Substitutions in a minibinder against MobC

The target is the plasmid mobilization relaxosome protein MobC from Thermomonosporaceae.

Target sequence: MAEKRLAKQPGGRKHELKVRLTDEQRAKVSRRADASGVSISRLLVEAALAGSARTATERRAIVIELLGTRRLVAAMGNNLNQLARIAHATGEVPDQLPATLEAVERVLDRLERAASELAPS

Starting binder: MEEEVKELLKFESHEAKLEEISKEGEAKGKLTPKIKKVYKKIGKVLKKIDKPEKELNKIIIKLYKEMNA

This is the structural model for those sequences.
């Protein structure tokens, strides 16, 4: 029954953390540290203190989410062009076109509002 | 994931594709004034789709590269 590692100490300023890595993780971190000219420990601390520390799992989840969002945006464009092709093939305005345009406009308005809240520049 | 991210480099504008579709309809004699009006409405919206899709592609490619660096 091994326990009681670290106790919070108000005056303590030296801390040591042990981090376990798979072989693949160690190789990746070593490459980044070498490329930046810093130790692995320094790389890890600087990444954590940069204001947004994300694990590889969290970064992968973000990429997956963004790919999903991109598929939605691409599908809206593809659907509209499919309706355009149907329009000249039949000579008529497709029944679903007005609703489709309205739905796309709403999604784009929501995305534009969300992007404004994050205002990159 | 890697294959899907690679496909993002081949972004094709939806507005440009509408122009190709318009040329096809014109060549077939199928672009009446009524259909041209519809194409103007669609084109306006496609322009609004192209911009965020292009930006999403850039962000995804950047994050994917950082994930694998």
């Amino acid at each position: 029954m091994a326990e009681k590692r670290l106790a919070k100490q108000p005056g303590g300023r030296k801390h040591e953390l042990k981090v376990r890595l798979t072989d693949e993780q160690r190789a990746k971190v070593s490459r980044r540290a070498d490329a930046s000219g810093v130790s692995i420990s320094r790389l890890l601390v600087e990444a954590a203190l940069a204001g947004s520390a994300r694990t590889a799992t969290e970064r992968r989840a973000i990429v997956i989410e963004l790919l999903g969002t991109r598929r939605l945006v691409a599908a809206m464009g593809n659907n509209l062009n499919q309706l355009a092709r149907i329009a000249h093939a039949t000579g008529e305005v497709p029944d679903q076109l007005p609703a489709t345009l309205e739905a796309v406009e709403r999604v784009l308005d929501r995305l534009e509002r969300a992007a404004s809240e994050l205002a990159p520049s | 994931m890697e294959e899907e991210v690679k496909e993002l480099l081949k972004f094709e504008s939806h507005e440009a594709k509408l122009e190709e579709i318009s040329k096809e309809g014109e060549a077939k004699g199928k672009l009446t004034p009524k259909i041209k009006k519809v194409y103007k409405k669609i084109g306006k919206v496609l322009k609004k789709i192209d911009k965020p899709e292009k930006e999403l592609n850039k962000i995804i490619i950047k994050l994917y590269k950082e994930m694998n660096a």

All structures and binding outcomes here are computed, and none has been tested by experiment.

The first candidate, p.Lys48Arg in the binder's third helix, is predicted to strengthen binding. Lysine pairs with target Glu105 and rests against Leu108. Arginine keeps both and extends the salt bridging to Asp109 and Glu112, probably because its broad guanidinium group can serve neighboring carboxylates. This design becomes the running best.

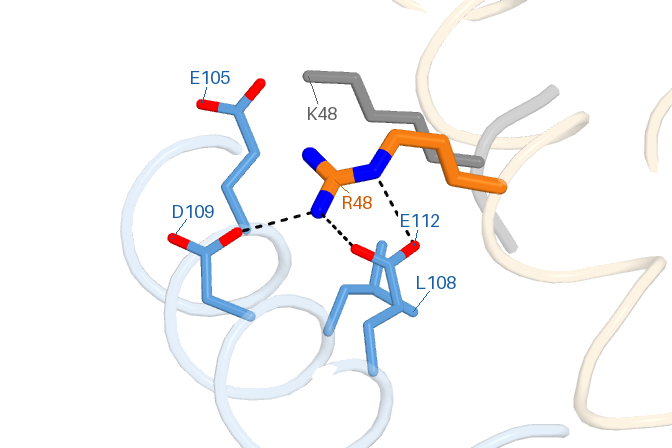
p.Lys48Arg with target Glu105, Leu108, Asp109 and Glu112, showing the old side chain in gray, the new one in orange and target residues in blue. Each close-up shows one of several predicted models, with close polar atoms joined by dashes; the text goes by what most predictions agree on, which may be fewer bonds.

Combining p.His14Lys, p.Ile21Gln, p.Arg48Tyr and p.Ala69Asp gives a far poorer predicted binder. Tyr48 forfeits the salt bridges to the target's acidic patch, a likely part of the cost. Gln21 hydrogen-bonds to target Arg85 but gives up isoleucine's packing on Asn81 and Ala84. Lys14 retains most of histidine's contacts, except with target Asn78, and binder position 69 stays off the interface.

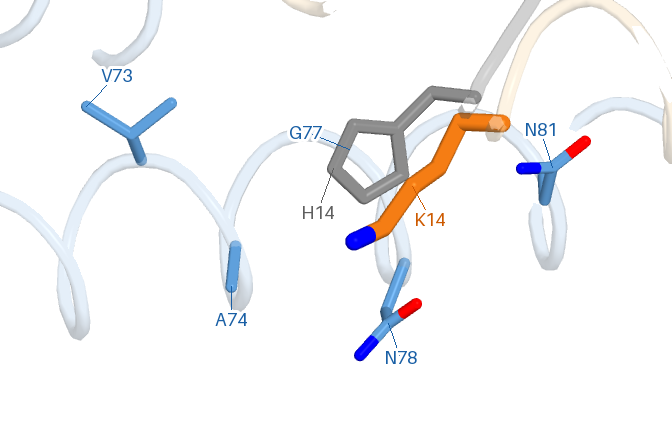
p.His14Lys with target Ala74, Gly77, Asn78 and Asn81.

The third-helix substitutions p.Lys41His, p.Leu46Phe, p.Glu53Ser and p.Asn57Glu are together expected to hurt badly. Ser53 loses glutamate's salt bridge to target Arg70 and its packing on Val73 and Ala74, although Glu57 now pairs with that arginine. His41 still meets target Leu101. Phe46 adds target Asn81 to leucine's contacts with Gly77 and Leu80, while binder Ile42 and Val45 lose some packing. The ring may prop the helices apart, but its effect is not isolated.

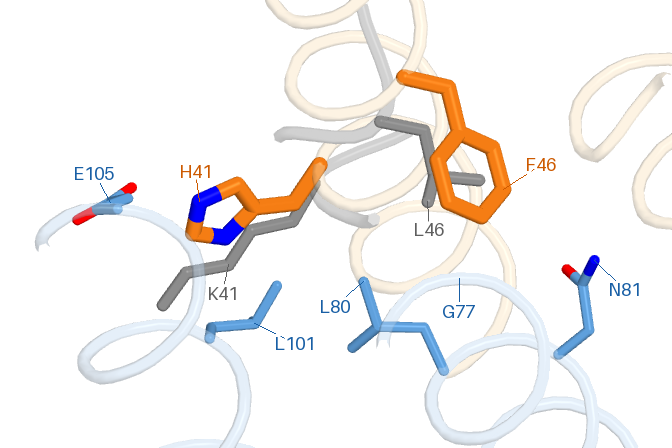
p.Leu46Phe and p.Lys41His with target Gly77, Leu80, Asn81 and Leu101.

On its own, p.Ile42Tyr is predicted to weaken binding sharply. Isoleucine sits against target Ala84 and Leu97, and tyrosine reaches Leu80 and Leu101 as well. Touching more does not mean fitting better: this hydrophobic patch probably accommodates a compact aliphatic group more easily than a rigid ring with a polar tip.

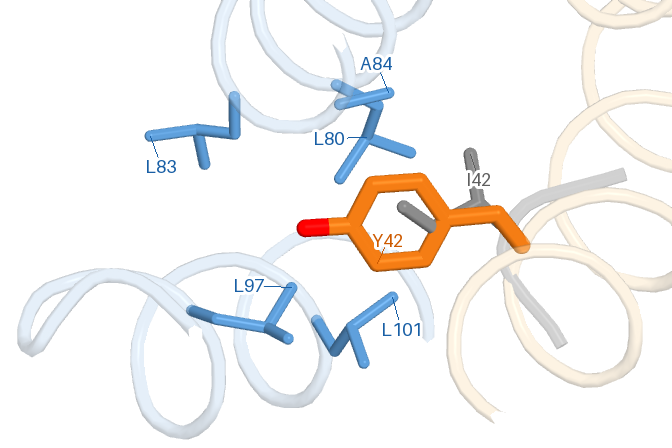
p.Ile42Tyr with target Leu80, Ala84, Leu97 and Leu101.

With p.Lys6Glu, predicted binding is essentially unchanged. Neither side chain at this first-helix position holds a contact with the target, which likely explains why reversing the charge matters so little.

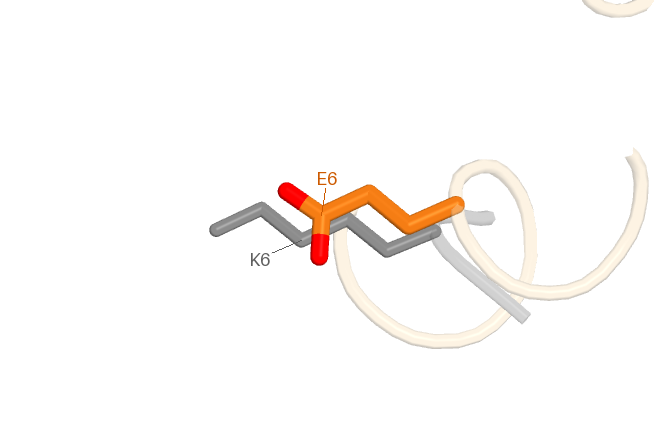
p.Lys6Glu, with no target residue near enough to draw.

A candidate carrying p.Lys17Asn, p.Ile21Tyr, p.Val45Arg and p.Ala69Gln is expected neither to help nor to hurt. Arg45 gives up valine's contact with target Leu80, stays against Leu101 and Val104, and forms a salt bridge with Glu105. Tyr21 shifts from target Asn81 and Ala84 toward His88 while keeping Arg85. Asn17 loosens the contact with target Asn81, and Gln69 remains clear of the interface. Gains and losses may cancel, and the running best still has p.Lys48Arg alone.

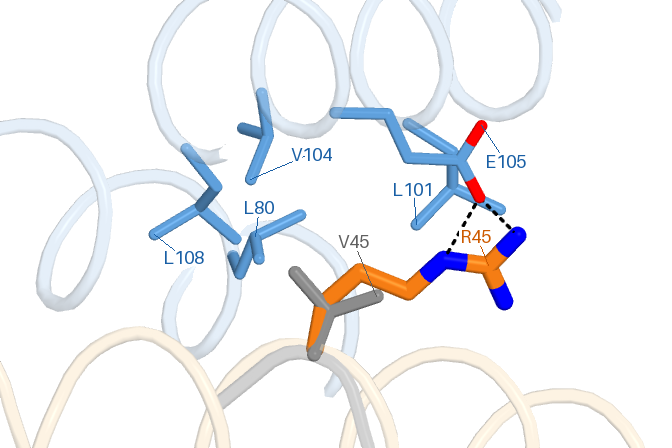
p.Val45Arg with target Leu80, Leu101, Val104 and Glu105.

Next, p.Lys34Trp leaves predicted binding about where it was. Lysine lies against Val93 in a target loop, whereas tryptophan only grazes it, so the larger hydrophobic surface seems to go unused.

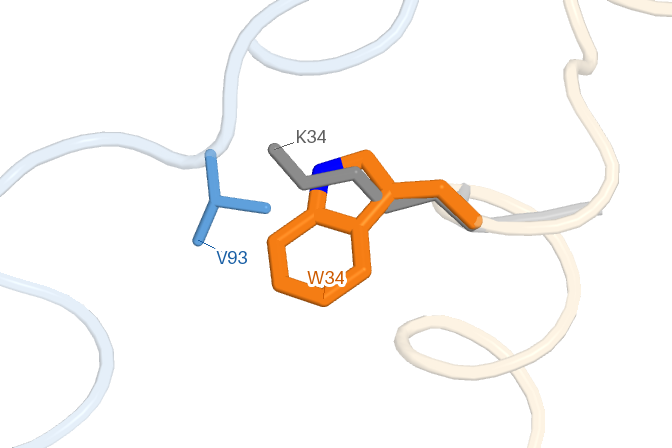
p.Lys34Trp with target Val93.

Together, p.Gly25Thr, p.Val38Ala, p.Pro52Leu and p.Glu55Lys make a better predicted binder. Proline only skims target Leu108, while Leu52 settles against Val73, Leu111 and Glu112; removing proline may also steady the binder's third helix. Lys55, replacing a glutamate with no lasting contact, lies along target Ala115 and Ala119 and hydrogen-bonds to the Ala119 backbone. Thr25 supplies a hydrogen bond to target His88 that glycine's lack of a side chain could not, and Ala38 preserves valine's contact with Val93. No substitution can be credited alone, and all four join Arg48 in the running best.

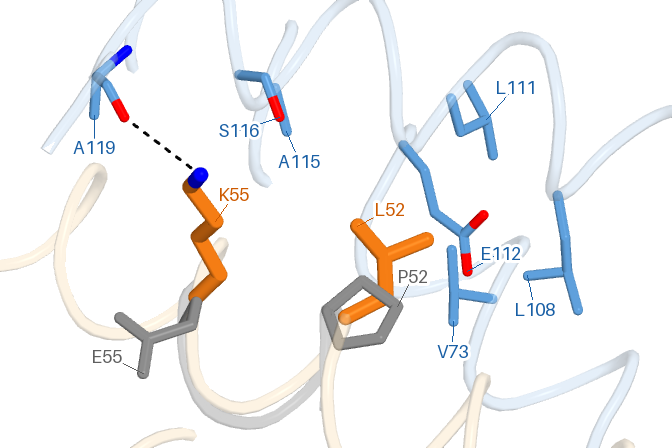
p.Pro52Leu and p.Glu55Lys with target Val73, Leu111, Glu112, Ala115 and Ala119.

The loop substitution p.Phe11Tyr makes no appreciable difference to predicted binding. Either ring just brushes target Arg70, and the added hydroxyl finds no partner on the target.

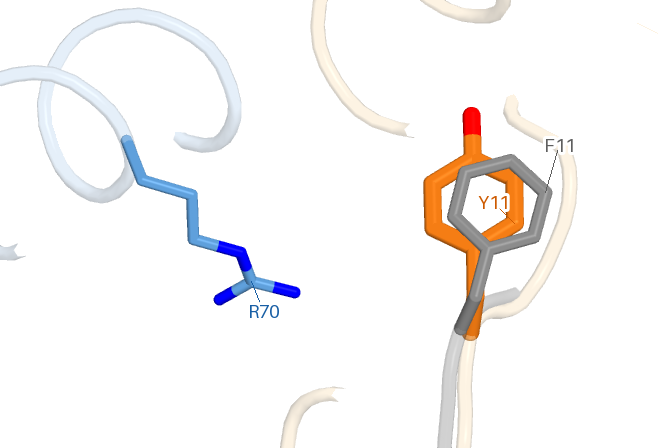
p.Phe11Tyr with target Arg70.

Predicted binding holds steady with p.Lys28Leu in the second helix. Leucine, like lysine, hardly reaches target His88. Binder Met1 loses its contacts with target Arg60, Val63 and Leu67 in this model, which suggests that they are not essential.

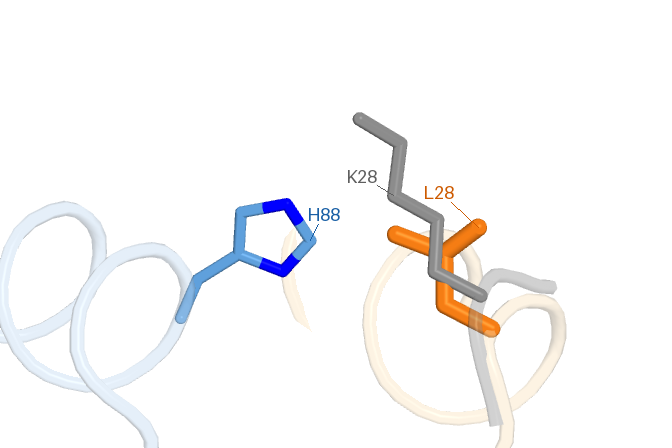
p.Lys28Leu with target His88.

The combination of p.Leu8Tyr, p.Ile21Asp, p.Ile60Met and p.Glu66Gln is expected to hurt. Three of the new residues gain contacts: Tyr8 adds target Leu67 and a hydrogen bond to Arg71, Met60 reaches Arg70 in addition to Leu66 and Leu67, and Gln66 meets Arg59. Asp21, however, largely withdraws from target Asn81, Ala84 and Arg85. A short, charged side chain may cover that surface poorly, though the loss cannot be assigned to it alone.

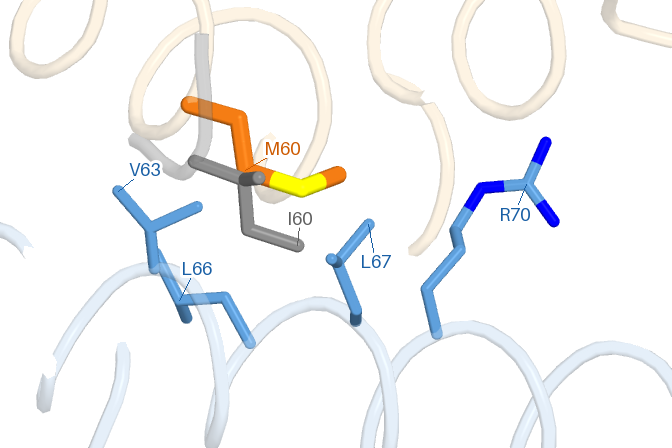
p.Ile60Met with target Val63, Leu66, Leu67 and Arg70.

The candidate with p.Leu63Met is about as good a predicted binder as the running best. Methionine lies against target Ile62 and Val63, which leucine only skirts, but the closer contact brings no evident benefit.

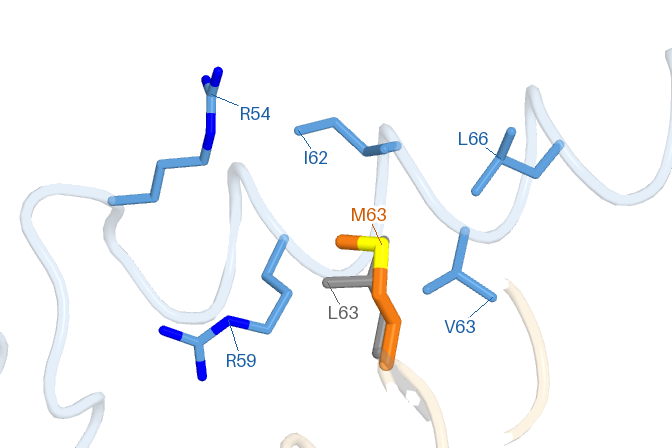
p.Leu63Met with target Ile62, Val63 and Leu66.

At binder position 35, p.Ile35Tyr is predicted to weaken binding. Isoleucine rests on Gly91 in the target's loop. Tyrosine spreads over Gly91, Glu92 and Val93 and hydrogen-bonds to the loop's backbone. Binder Met1 loses its contacts, but it also does so in neutral candidates, so the contacts do not explain this result.

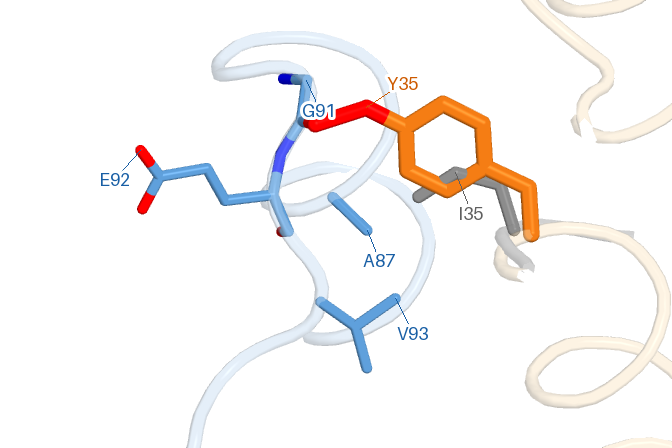
p.Ile35Tyr with target Ala87, Gly91, Glu92 and Val93.

A large drop in predicted binding follows p.Met1Gly, p.Glu24Pro, p.Asn57Val and p.Glu66Leu. Gly1 lacks methionine's contacts, and nearby binder Glu4 and Leu8 lose their hold on target Leu67, Arg70 and Arg71. Val57 cannot make asparagine's hydrogen bond to target Arg70. Pro24 loses faint contacts with target Arg85 and His88 and may distort the binder's second helix. Leu66 picks up target Arg59, apparently too little to compensate.

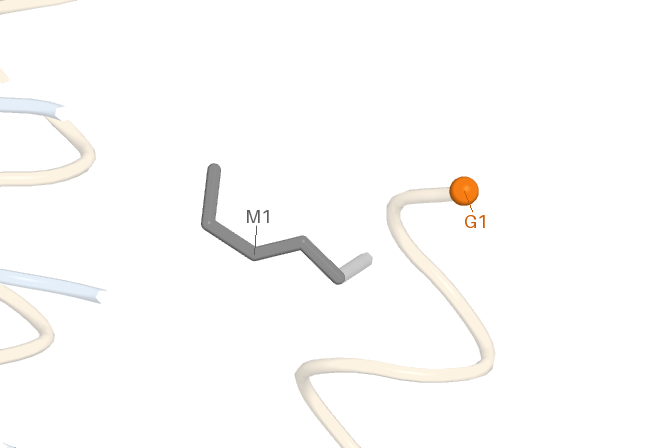
p.Met1Gly, with the old binder laid onto the new pose and no target residue near enough to draw.

Predicted binding stays level with p.Lys17Glu. Lysine is only marginally in touch with target Asn78 and Asn81, while glutamate hydrogen-bonds to Asn81 and forms a salt bridge with Arg85. The cost of stripping water from these polar groups may offset their pairing.

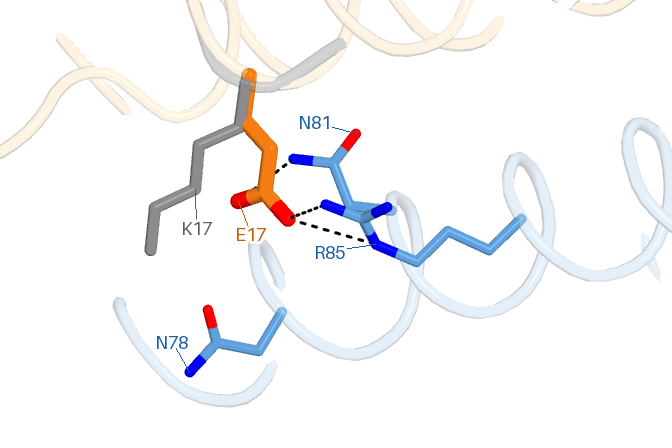
p.Lys17Glu with target Asn78, Asn81 and Arg85.

Introducing p.Phe11Trp has no clear effect on predicted binding. Like phenylalanine and tyrosine, tryptophan scarcely meets target Arg70, so the choice of ring appears unimportant here.

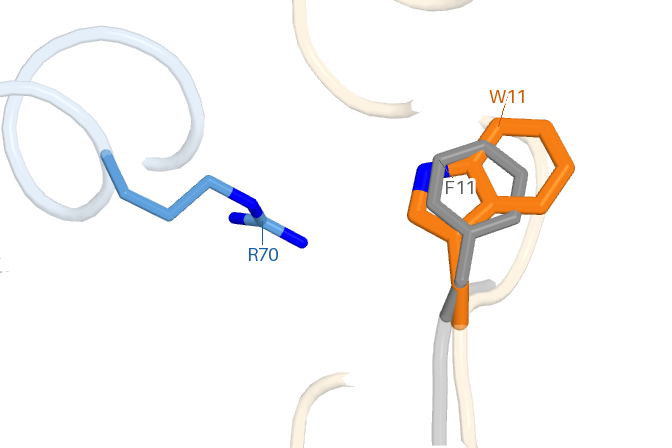
p.Phe11Trp with target Arg70.

With p.Ile21Tyr, p.Arg48Leu, p.Ile60Leu and p.Leu63Gly, the design is a poorer predicted binder. Leu48 cannot pair with target Glu105, Asp109 or Glu112 and hardly reaches Leu108. This is a plausible cause, since Tyr21, which again turns toward target His88, also occurs in a neutral combination. Leu60 adds target Val63 and Arg70 to isoleucine's contacts. Gly63 removes a lightly engaged side chain and may loosen the binder's helix.

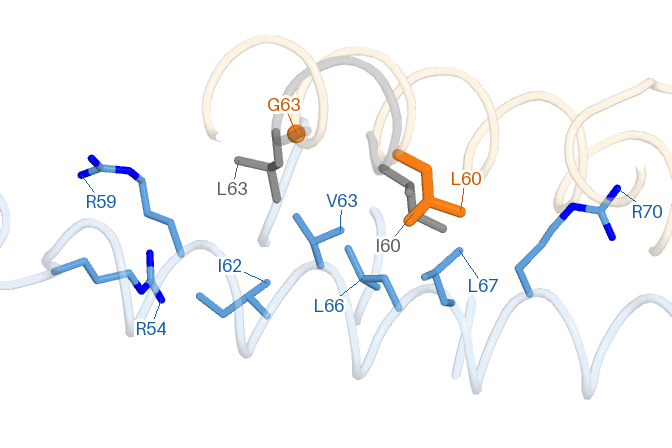
p.Ile60Leu and p.Leu63Gly with target Ile62, Val63, Leu66, Leu67 and Arg70.

The substitution p.Glu66Ser is predicted to be neutral. Neither glutamate nor serine maintains a contact with the target, and the running best stands.

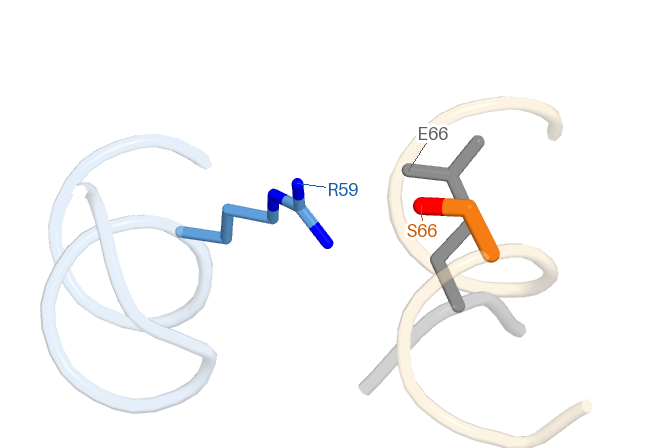
p.Glu66Ser with target Arg59.

The best design overall carries p.Gly25Thr, p.Val38Ala, p.Lys48Arg, p.Pro52Leu and p.Glu55Lys. It is a far better predicted binder than the starting design, and its interface is modelled with confidence.

Final binder: MEEEVKELLKFESHEAKLEEISKETEAKGKLTPKIKKAYKKIGKVLKRIDKLEKKLNKIIIKLYKEMNA

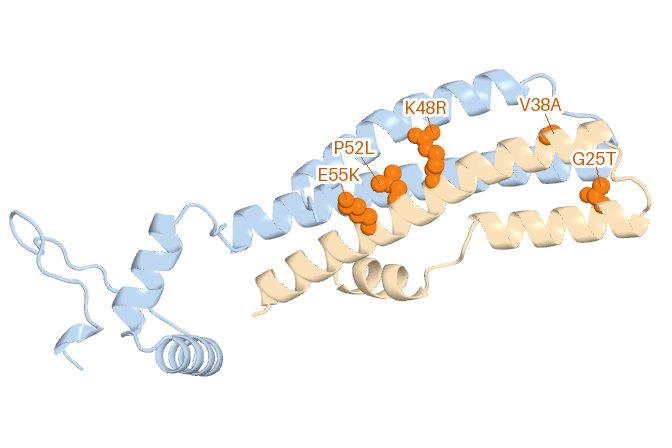
The final complex, with the target in pale blue, the binder in pale orange and side chains that differ from the start as orange spheres.

The predictions favor a binder whose third helix lays aliphatic side chains along the target and places charges opposite complementary ones. Binder Ile42, Val45, Leu46 and Ile49 cover the surface formed by target Met76, Gly77, Leu80, Ala84, Leu97, Leu101 and Leu108, although position 45 accepts arginine in one combination. Arginine at binder position 48, facing target Glu105, Asp109 and Glu112, is the one gain shown in isolation, and both candidates that replace it fare worse.

Support for the other preferences comes from grouped substitutions. They favor leucine at binder position 52 against target Val73 and Leu111, lysine at 55 reaching Ala119, threonine at 25 bonding to His88, and the polar pair Glu53 and Asn57 at target Arg70. Binder position 21 appears to suit a side chain with a broad nonpolar surface, such as isoleucine, better than glutamine or aspartate.

The predictions argue against tyrosine at binder position 42 and, less strongly, at 35, and they give reason for caution with proline or glycine inside the helices. The single substitutions tried at binder positions 6, 11, 17, 28, 34, 63 and 66 offer no predicted gain, even where they add contacts.